The starting design was a 125-residue nanobody directed against a tail tube GTA-gp10-like protein, and it sat on a largely helical surface of that target. Every structure and binding effect described here is a model prediction, and none was observed experimentally.

Target sequence: MAIEEKPFPLDVNEARGEVALWVDDVPLVLAAEMGRLSAVSTRLQCKSLNDLFLRLSDVEAAATVAGIELLTVKGKPLEAITKLKLKHFGDCRVAFLAVLAHHFDGEDPGNVEAADKAA

Starting nanobody: QVQLVESGGGSVQAGGSLRLSCAASGKLSNIILMGWFRQAPGKEREGVAALFLDDGSKYYADSVKGRFTVSLDNAKNTVYLQMNSLKPEDTALYYCAALVEGDDPDDEDLLQTYWGQGTQVTVSA

Computed backbone of the complex, before any changes:
């Protein structure tokens, strides 16, 4: 017997590094274009890319809220934030790190200009 | 432990302006953000705008960008929503909300959202 999961109701362009995330019953699509990464880094006062990774991988309310707000490209991040509980932080962390890993590990050598102009 | 009281709702013709206020009281030291939500009859509640207290940055839903402005008066612990170029589609009950980090890090309720009672905004064509 198949266990029905709610279908994800937003278009997710995995080729462009978009990542699906549920916070409670709120669907979000996250992406890490350079403008968004800069906004998160600035919000969190990060000193380096490694610092940004650590902050987003931690169980920390301010960093998780910033990630939801600033990395969401589709969906309703404010609604998700009002429903955010400790049990959701694991999924948020996985999605944030997937977005970051896709951006940096999957960077196409022939598309370096796109990475430099992300915003 | 946070109480929120909205005011400033009312009726206005399309193209008009209103300014909503949300006065916060109680234990205010752990507020992460304050924001505005709205619910029209027969629709789900939706986020409209928020202000993040750590760095003062602001969020706006696409439907209100360029028309609505959220701001904070720290001295009065009051968040405002300036609503310009109002449309009939903006008619809704508007709620203030505050996301608060709790004192018990072991509790699932580490984050709590407090809601006001709402203030009605009606925009006639």
């Amino acid at each position: 017997m198949a266990i029905e999961e709610k279908p994800f109701p937003l278009d997710v362009n995995e080729a462009r590094g978009e990542v699906a995330l549920w916070v409670d019953d709120v669907p979000l699509v996250l992406a890490a274009e350079m403008g968004r990464l800069s906004a998160v880094s600035t919000r969190l006062q990060c000193k380096s890319l490694n610092d940004l990774f650590l902050r987003l991988s931690d169980v920390e309310a301010a960093a998780t809220v910033a990630g939801i707000e600033l990395l969401t490209v589709k969906g309703k991040p404010l609604e998700a934030i009002t429903k955010l509980k400790l049990k959701h932080f694991g999924d948020c962390r996985v999605a944030f790190l997937a977005v970051l890993a896709h951006h940096f590990d999957g960077e196409d050598p022939g598309n370096v200009e796109a990475a430099d102009k992300a915003a | 432990q946070v109480q929120l009281v909205e005011s400033g709702g009312g009726s206005v013709q399309a193209g008009g302006s209103l300014r909503l206020s949300c006065a916060a009281s109680g234990k205010l030291s752990n507020i992460i953000l304050m924001g505005w939500f709205r619910q029209a009859p027969g629709k789900e509640r939706e986020g409209v705008a928020a202000l993040f207290l750590d760095d003062g940055s602001k969020y706006y839903a696409d439907s209100v960008k360029g028309r609505f402005t959220v701001s904070l008066d720290n001295a009065k612990n009051t968040v405002y929503l300036q609503m310009n170029s109002l449309k009939p589609e903006d008619t809704a009950l508007y709620y203030c909300a505050a996301l608060v980090e709790g004192d018990d890090p072991d509790d699932e309720d580490l984050l709590q959202t407090y809601w006001g009672q709402g203030t009605q905004v009606t925009v006639s064509a």

Residues are numbered sequentially along each chain, without an antibody numbering scheme. The binder's CDR2 lay against target R43, V65, E69, P77 and L78, while its CDR3 reached A61, T82, L84, K85 and F89. The framework also took part: F37 rested on target L78 and T82, W115 on T82, and the backbone of G47 hydrogen-bonded to target E79. Each design was made by substituting binder residues in the running best and was then compared with it.

The first design combined F52T, D54E and D109T. F52 had packed against target R43, V65 and E69, D54 had grazed R43, and D109 had formed a salt bridge with K85. It was predicted to bind worse. T52 only brushed the target, and E54 and T109 made no lasting contact, so lost packing, the lost charge pair or both may have been responsible.

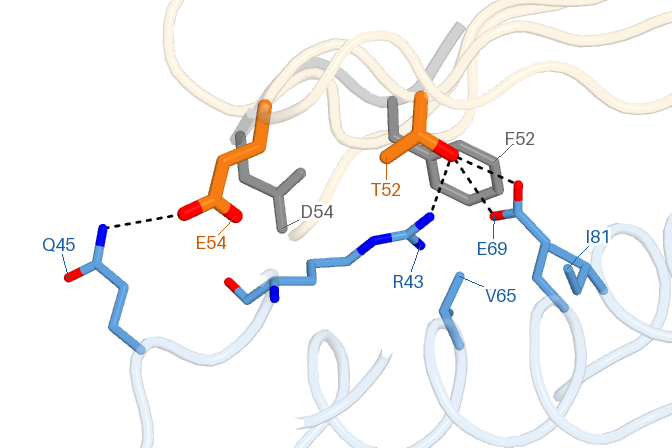
F52T and D54E near target R43, V65 and E69, with old side chains in gray, new ones in orange and target residues in blue. Only one of the repeated predictions is pictured each time, with dashes for its possible hydrogen bonds; the text goes by what most predictions agree on, which may be fewer bonds.

Y59I replaced a CDR2 tyrosine that lay across target E69, P77 and L78. This design ranked worse than the running best. Isoleucine kept E69 and L78 but missed P77, suggesting that the longer, flatter ring covered this patch more fully.

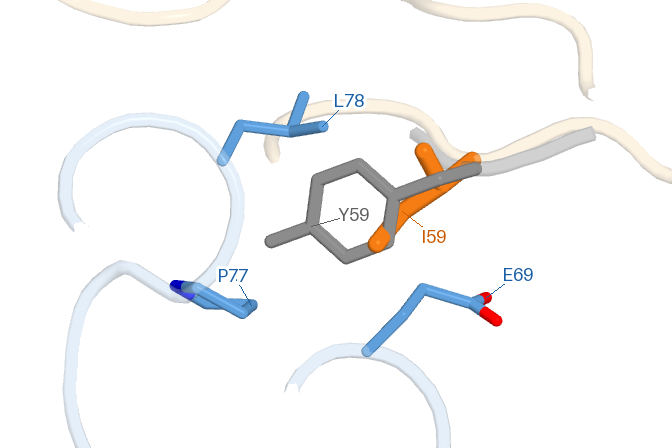
Y59I beside target E69, P77 and L78.

L33S, A50G and L111T were tried together. L33 in CDR1 had lightly touched target V65 and I81, A50 had rested on L78, and L111 had packed against A61, L84 and F89 while its backbone bonded to K85. Predicted binding was far worse, and no reliable pose emerged. All three substitutions removed nonpolar surface, a plausible shared cause.

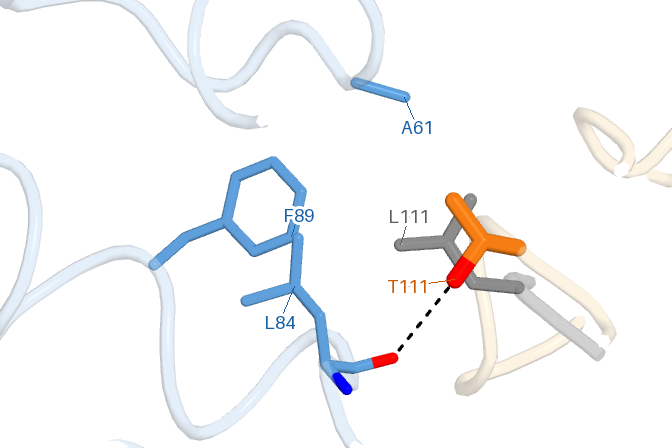
L111T with target A61, L84 and F89.

F52N, D55Q and S57K altered three binder residues around target R43, which F52 packed against, D55 held by a salt bridge and S57 hydrogen-bonded. The combination was computed to be strongly unfavorable, and the binder could not be placed with confidence. Removing a ring and an acid while adding a positive charge probably suited the arginine poorly.

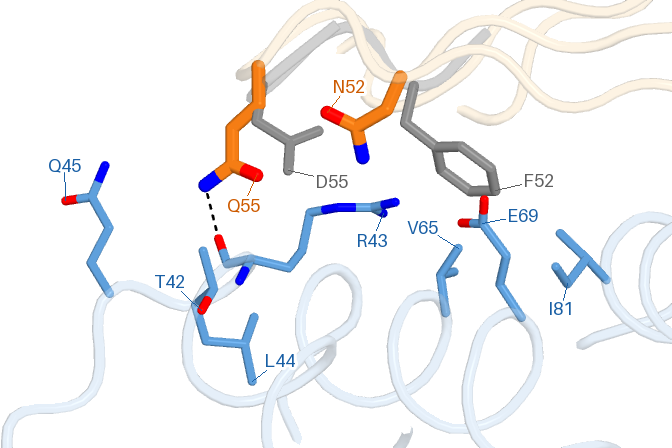
F52N and D55Q near target R43, V65 and E69.

L33F enlarged the CDR1 leucine that only skimmed target V65 and I81. The design was predicted to bind far more tightly and became the running best. The phenylalanine packed against target L78 and I81, apparently filling nonpolar space that leucine had left open, although Y59 lost its contact with target P77.

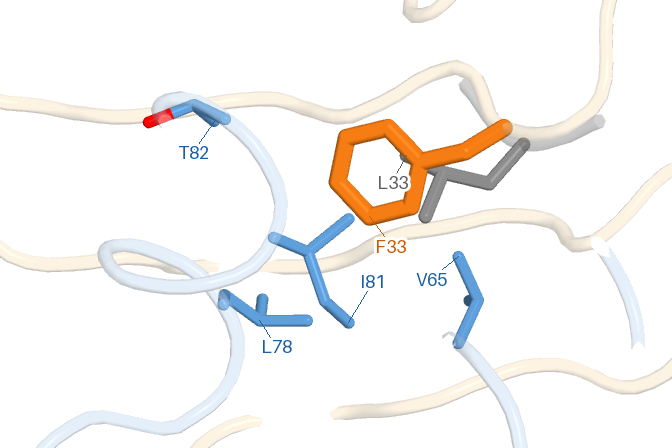
L33F among target V65, L78, I81 and T82.

The next design carried A50I, D54F and L99Y. A50 had sat on target L78, D54 had grazed R43 and A62, and L99 in CDR3 had brushed V65, I81 and L84. It ranked far worse. Y99 gained packing on target V65 and L84 and a hydrogen bond to the L84 backbone, but F33 lost target L78 and L111 lost L84. Three larger side chains may have crowded out existing contacts.

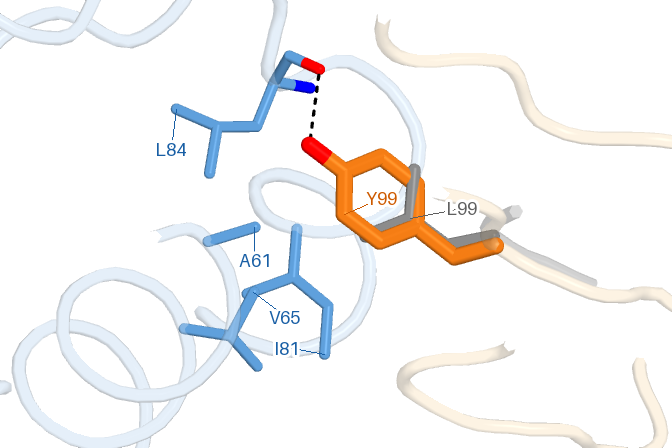
L99Y with target A61, V65, I81 and L84.

F52D put an acid in place of the ring that then touched target R43, V65, E69 and I81. Binding was predicted to be weaker. The aspartate formed a salt bridge with R43 but also lay close to the negatively charged E69. The new charge pair seemingly could not offset that repulsion and the lost packing.

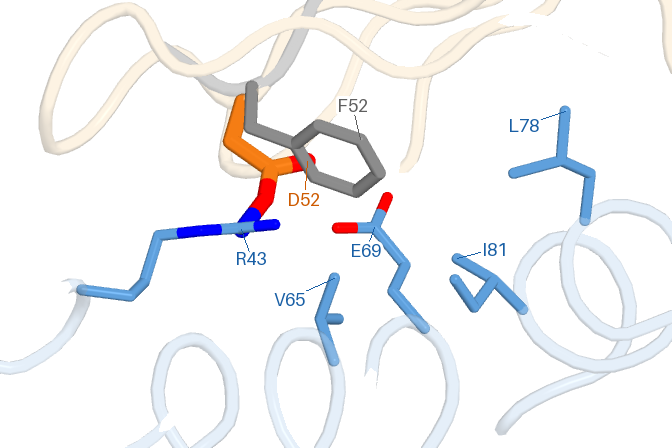
F52D near target R43, V65, E69 and I81.

F52P, Y59Q and D109N changed the same ring, the tyrosine on target E69 and L78, and the aspartate paired with target K85. Together they were computed to be unfavorable. P52 retained only R43, Q59 only E69, and N109 had no stable partner. D55 and S57 also lost their bonds to target R43, so the cost was probably spread over several sites.

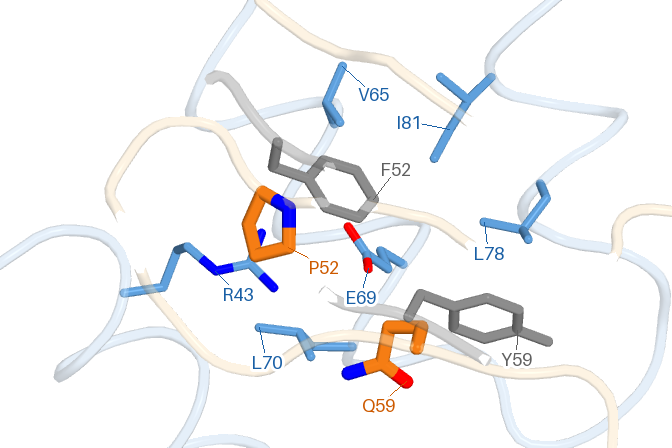
F52P and Y59Q near target R43, V65, E69 and L78.

F52Y came with L99G and L110R. F52 still occupied its site by target R43, L99 lightly touched V65, I81 and L84, and L110 now packed on L86. The design was predicted to bind far worse and adopted a different pose. Y52 moved to target K76 and L78, G99 made no steady contact, and R110 paired with target E18 and E33 while lying near R16 and R36. After such a rearrangement, no single substitution could be blamed.

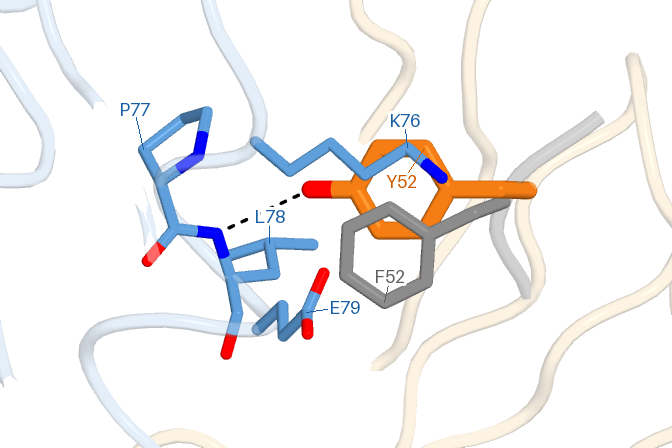
F52Y with target K76, P77, L78 and E79, the previous binder laid onto the new pose.

S57G removed the CDR2 hydroxyl that hydrogen-bonded to target R43. It ranked about the same, and the running best was kept. Glycine merely grazed the arginine, implying that this bond contributed little, perhaps because D55 already engaged R43.

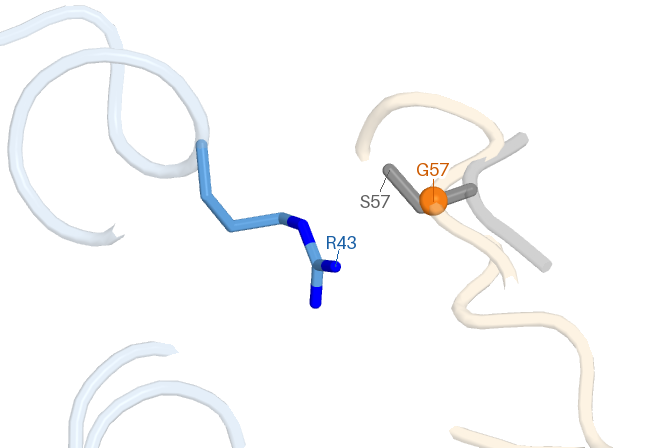
S57G next to target R43.

D54A, D106N and T113I followed. D54 had only skimmed target R43 and A62, D106 had no steady contact, and T113 had both packed on T82 and hydrogen-bonded to its backbone. This design was predicted to bind better and was carried forward. I113 kept the packing without the bond, while A54 and N106 contributed little direct contact. Elsewhere, Y59 regained target P77 and L99 settled on V65, though F33 lost I81 and F52 lost V65. Nonpolar packing at T82 or the removal of two acids may have helped, but neither was tested alone.

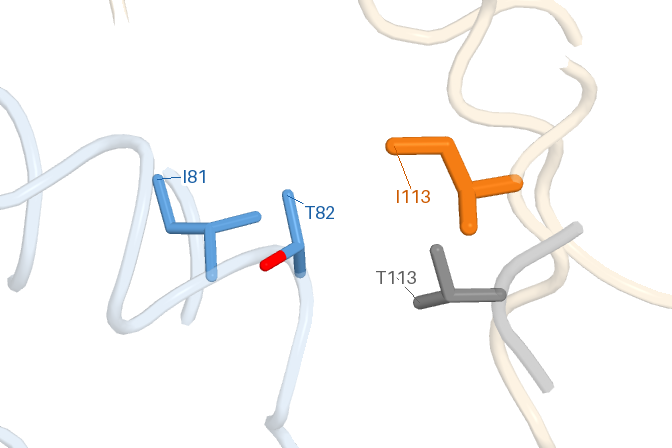
T113I beside target I81 and T82.

Q112A shortened a CDR3 glutamine with no regular partner on the target. Predicted binding was essentially unchanged, and the substitution was not retained. Alanine made no steady contact either, consistent with a side chain outside the interface.

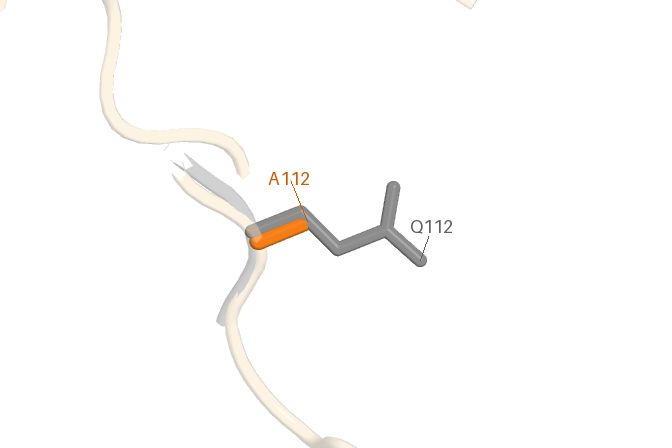
Q112A, with no target residue near enough to be drawn.

In the design with F52L, D55T and L110P, the old residues had respectively packed on target R43 and E69, formed the salt bridge with R43, and rested on F89. It was computed to be highly unfavorable. L52 still packed on target R43, V65 and A66, and P110 touched L86, but T55 scarcely reached R43. The missing salt bridge, the lost ring and a proline constraining CDR3 were all possible causes.

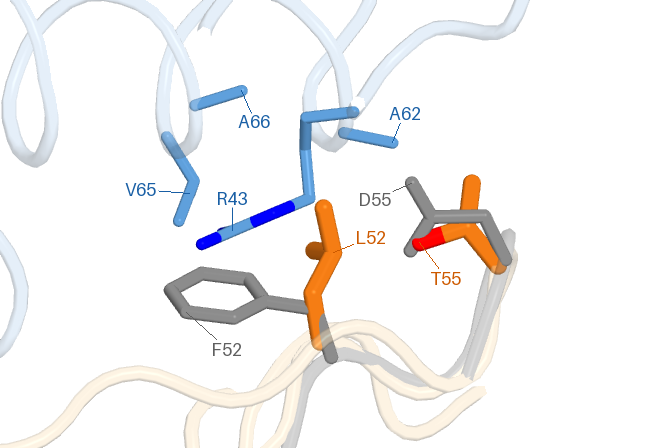
F52L and D55T near target R43, A62, V65 and A66, the previous binder laid onto the new pose.

K58T in CDR2 and G102L and D104E in CDR3 replaced three residues that lacked steady contact with the target. The design ranked better and became the running best. T58 just brushed target E69, and the other two remained out of contact, but the backbone of binder E108 gained a hydrogen bond to that of target L86. A subtle reshaping of CDR3 was possible, although the new side chains' contacts did not explain the gain.

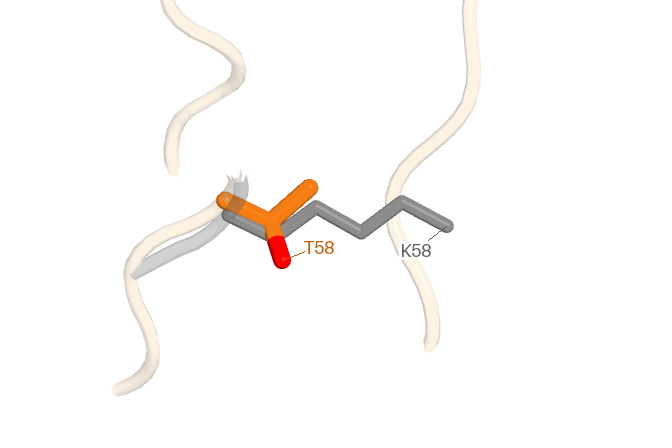
K58T, with no target residue within drawing distance.

I32F, F52S and D107Y changed a CDR1 residue resting on target V65, the ring on R43 and E69, and a CDR3 residue grazing L86. Binding was predicted to be much weaker. F32 spread over target A61, A62 and V65, S52 hydrogen-bonded to R43, and Y107 still only grazed L86, while L111 lost target L84. The added contacts apparently did not make up for what was lost, which again included F52.

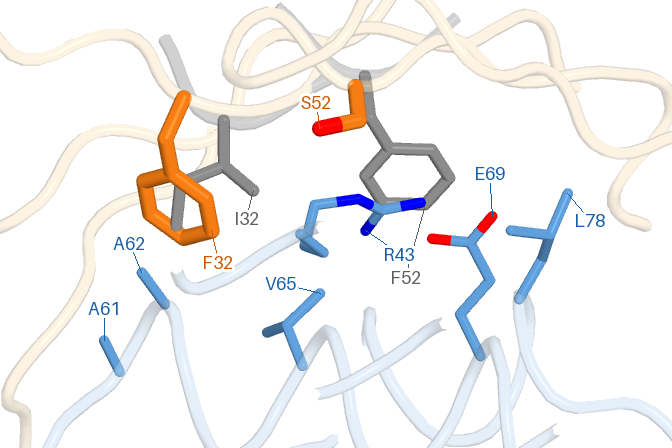
I32F and F52S near target R43, A61, A62, V65 and E69.

E108P replaced the CDR3 residue whose backbone bonded to that of target L86. It ranked worse. The bond disappeared and P108 barely reached L86, probably because proline lacks an amide hydrogen and restricts the shape of the loop.

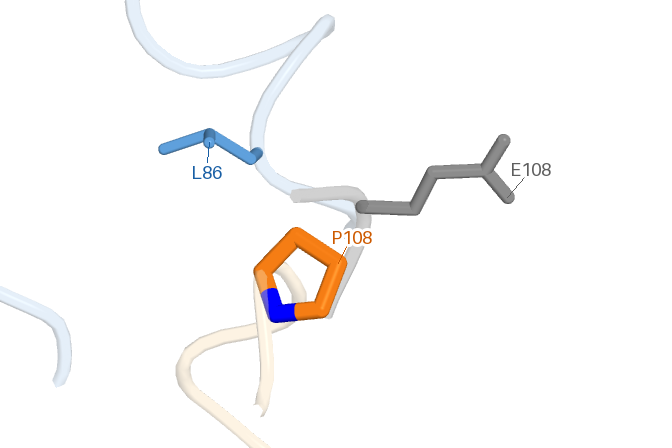
E108P beside target L86.

The best design overall carried L33F, D54A, K58T, G102L, D104E, D106N and T113I. It was predicted to bind far better than the starting design, with a confidently modelled interface.

Final nanobody: QVQLVESGGGSVQAGGSLRLSCAASGKLSNIIFMGWFRQAPGKEREGVAALFLADGSTYYADSVKGRFTVSLDNAKNTVYLQMNSLKPEDTALYYCAALVELDEPNDEDLLQIYWGQGTQVTVSA

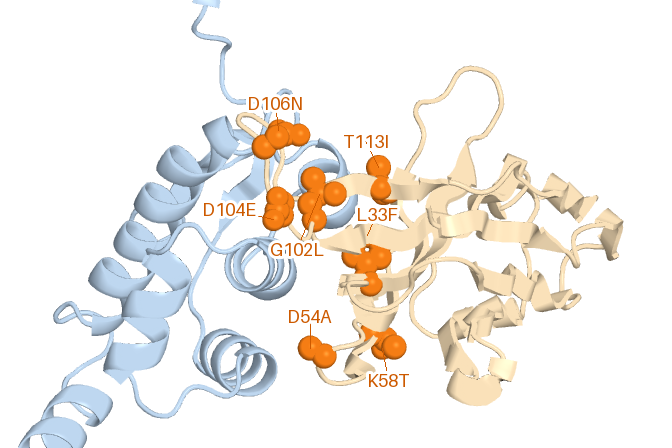
The final complex, with the target in pale blue, the binder in pale orange and side chains that differ from the start as orange spheres.

For this target, the predictions favored nonpolar coverage of the helical surface around V65, L78, I81 and T82. The clearest gain came from phenylalanine at binder position 33, which ended on target L78 alongside F37 and A50, with I32, L99 and I113 covering the rest. They also favored keeping F52 against target R43 and E69, and Y59 across E69, P77 and L78. Every design that replaced either ring ranked worse, although only F52D and Y59I were tested alone.

Around this core, the best design kept acids at binder positions 55 and 109 opposite target R43 and K85, leucines at 110 and 111 against target L84, L86 and F89, and a backbone bond from position 108 to target L86. The side chains of binder S57 and Q112 appeared dispensable. The predictions argued against an acid at position 52, proline at 108, and shrinking or enlarging several core side chains at once.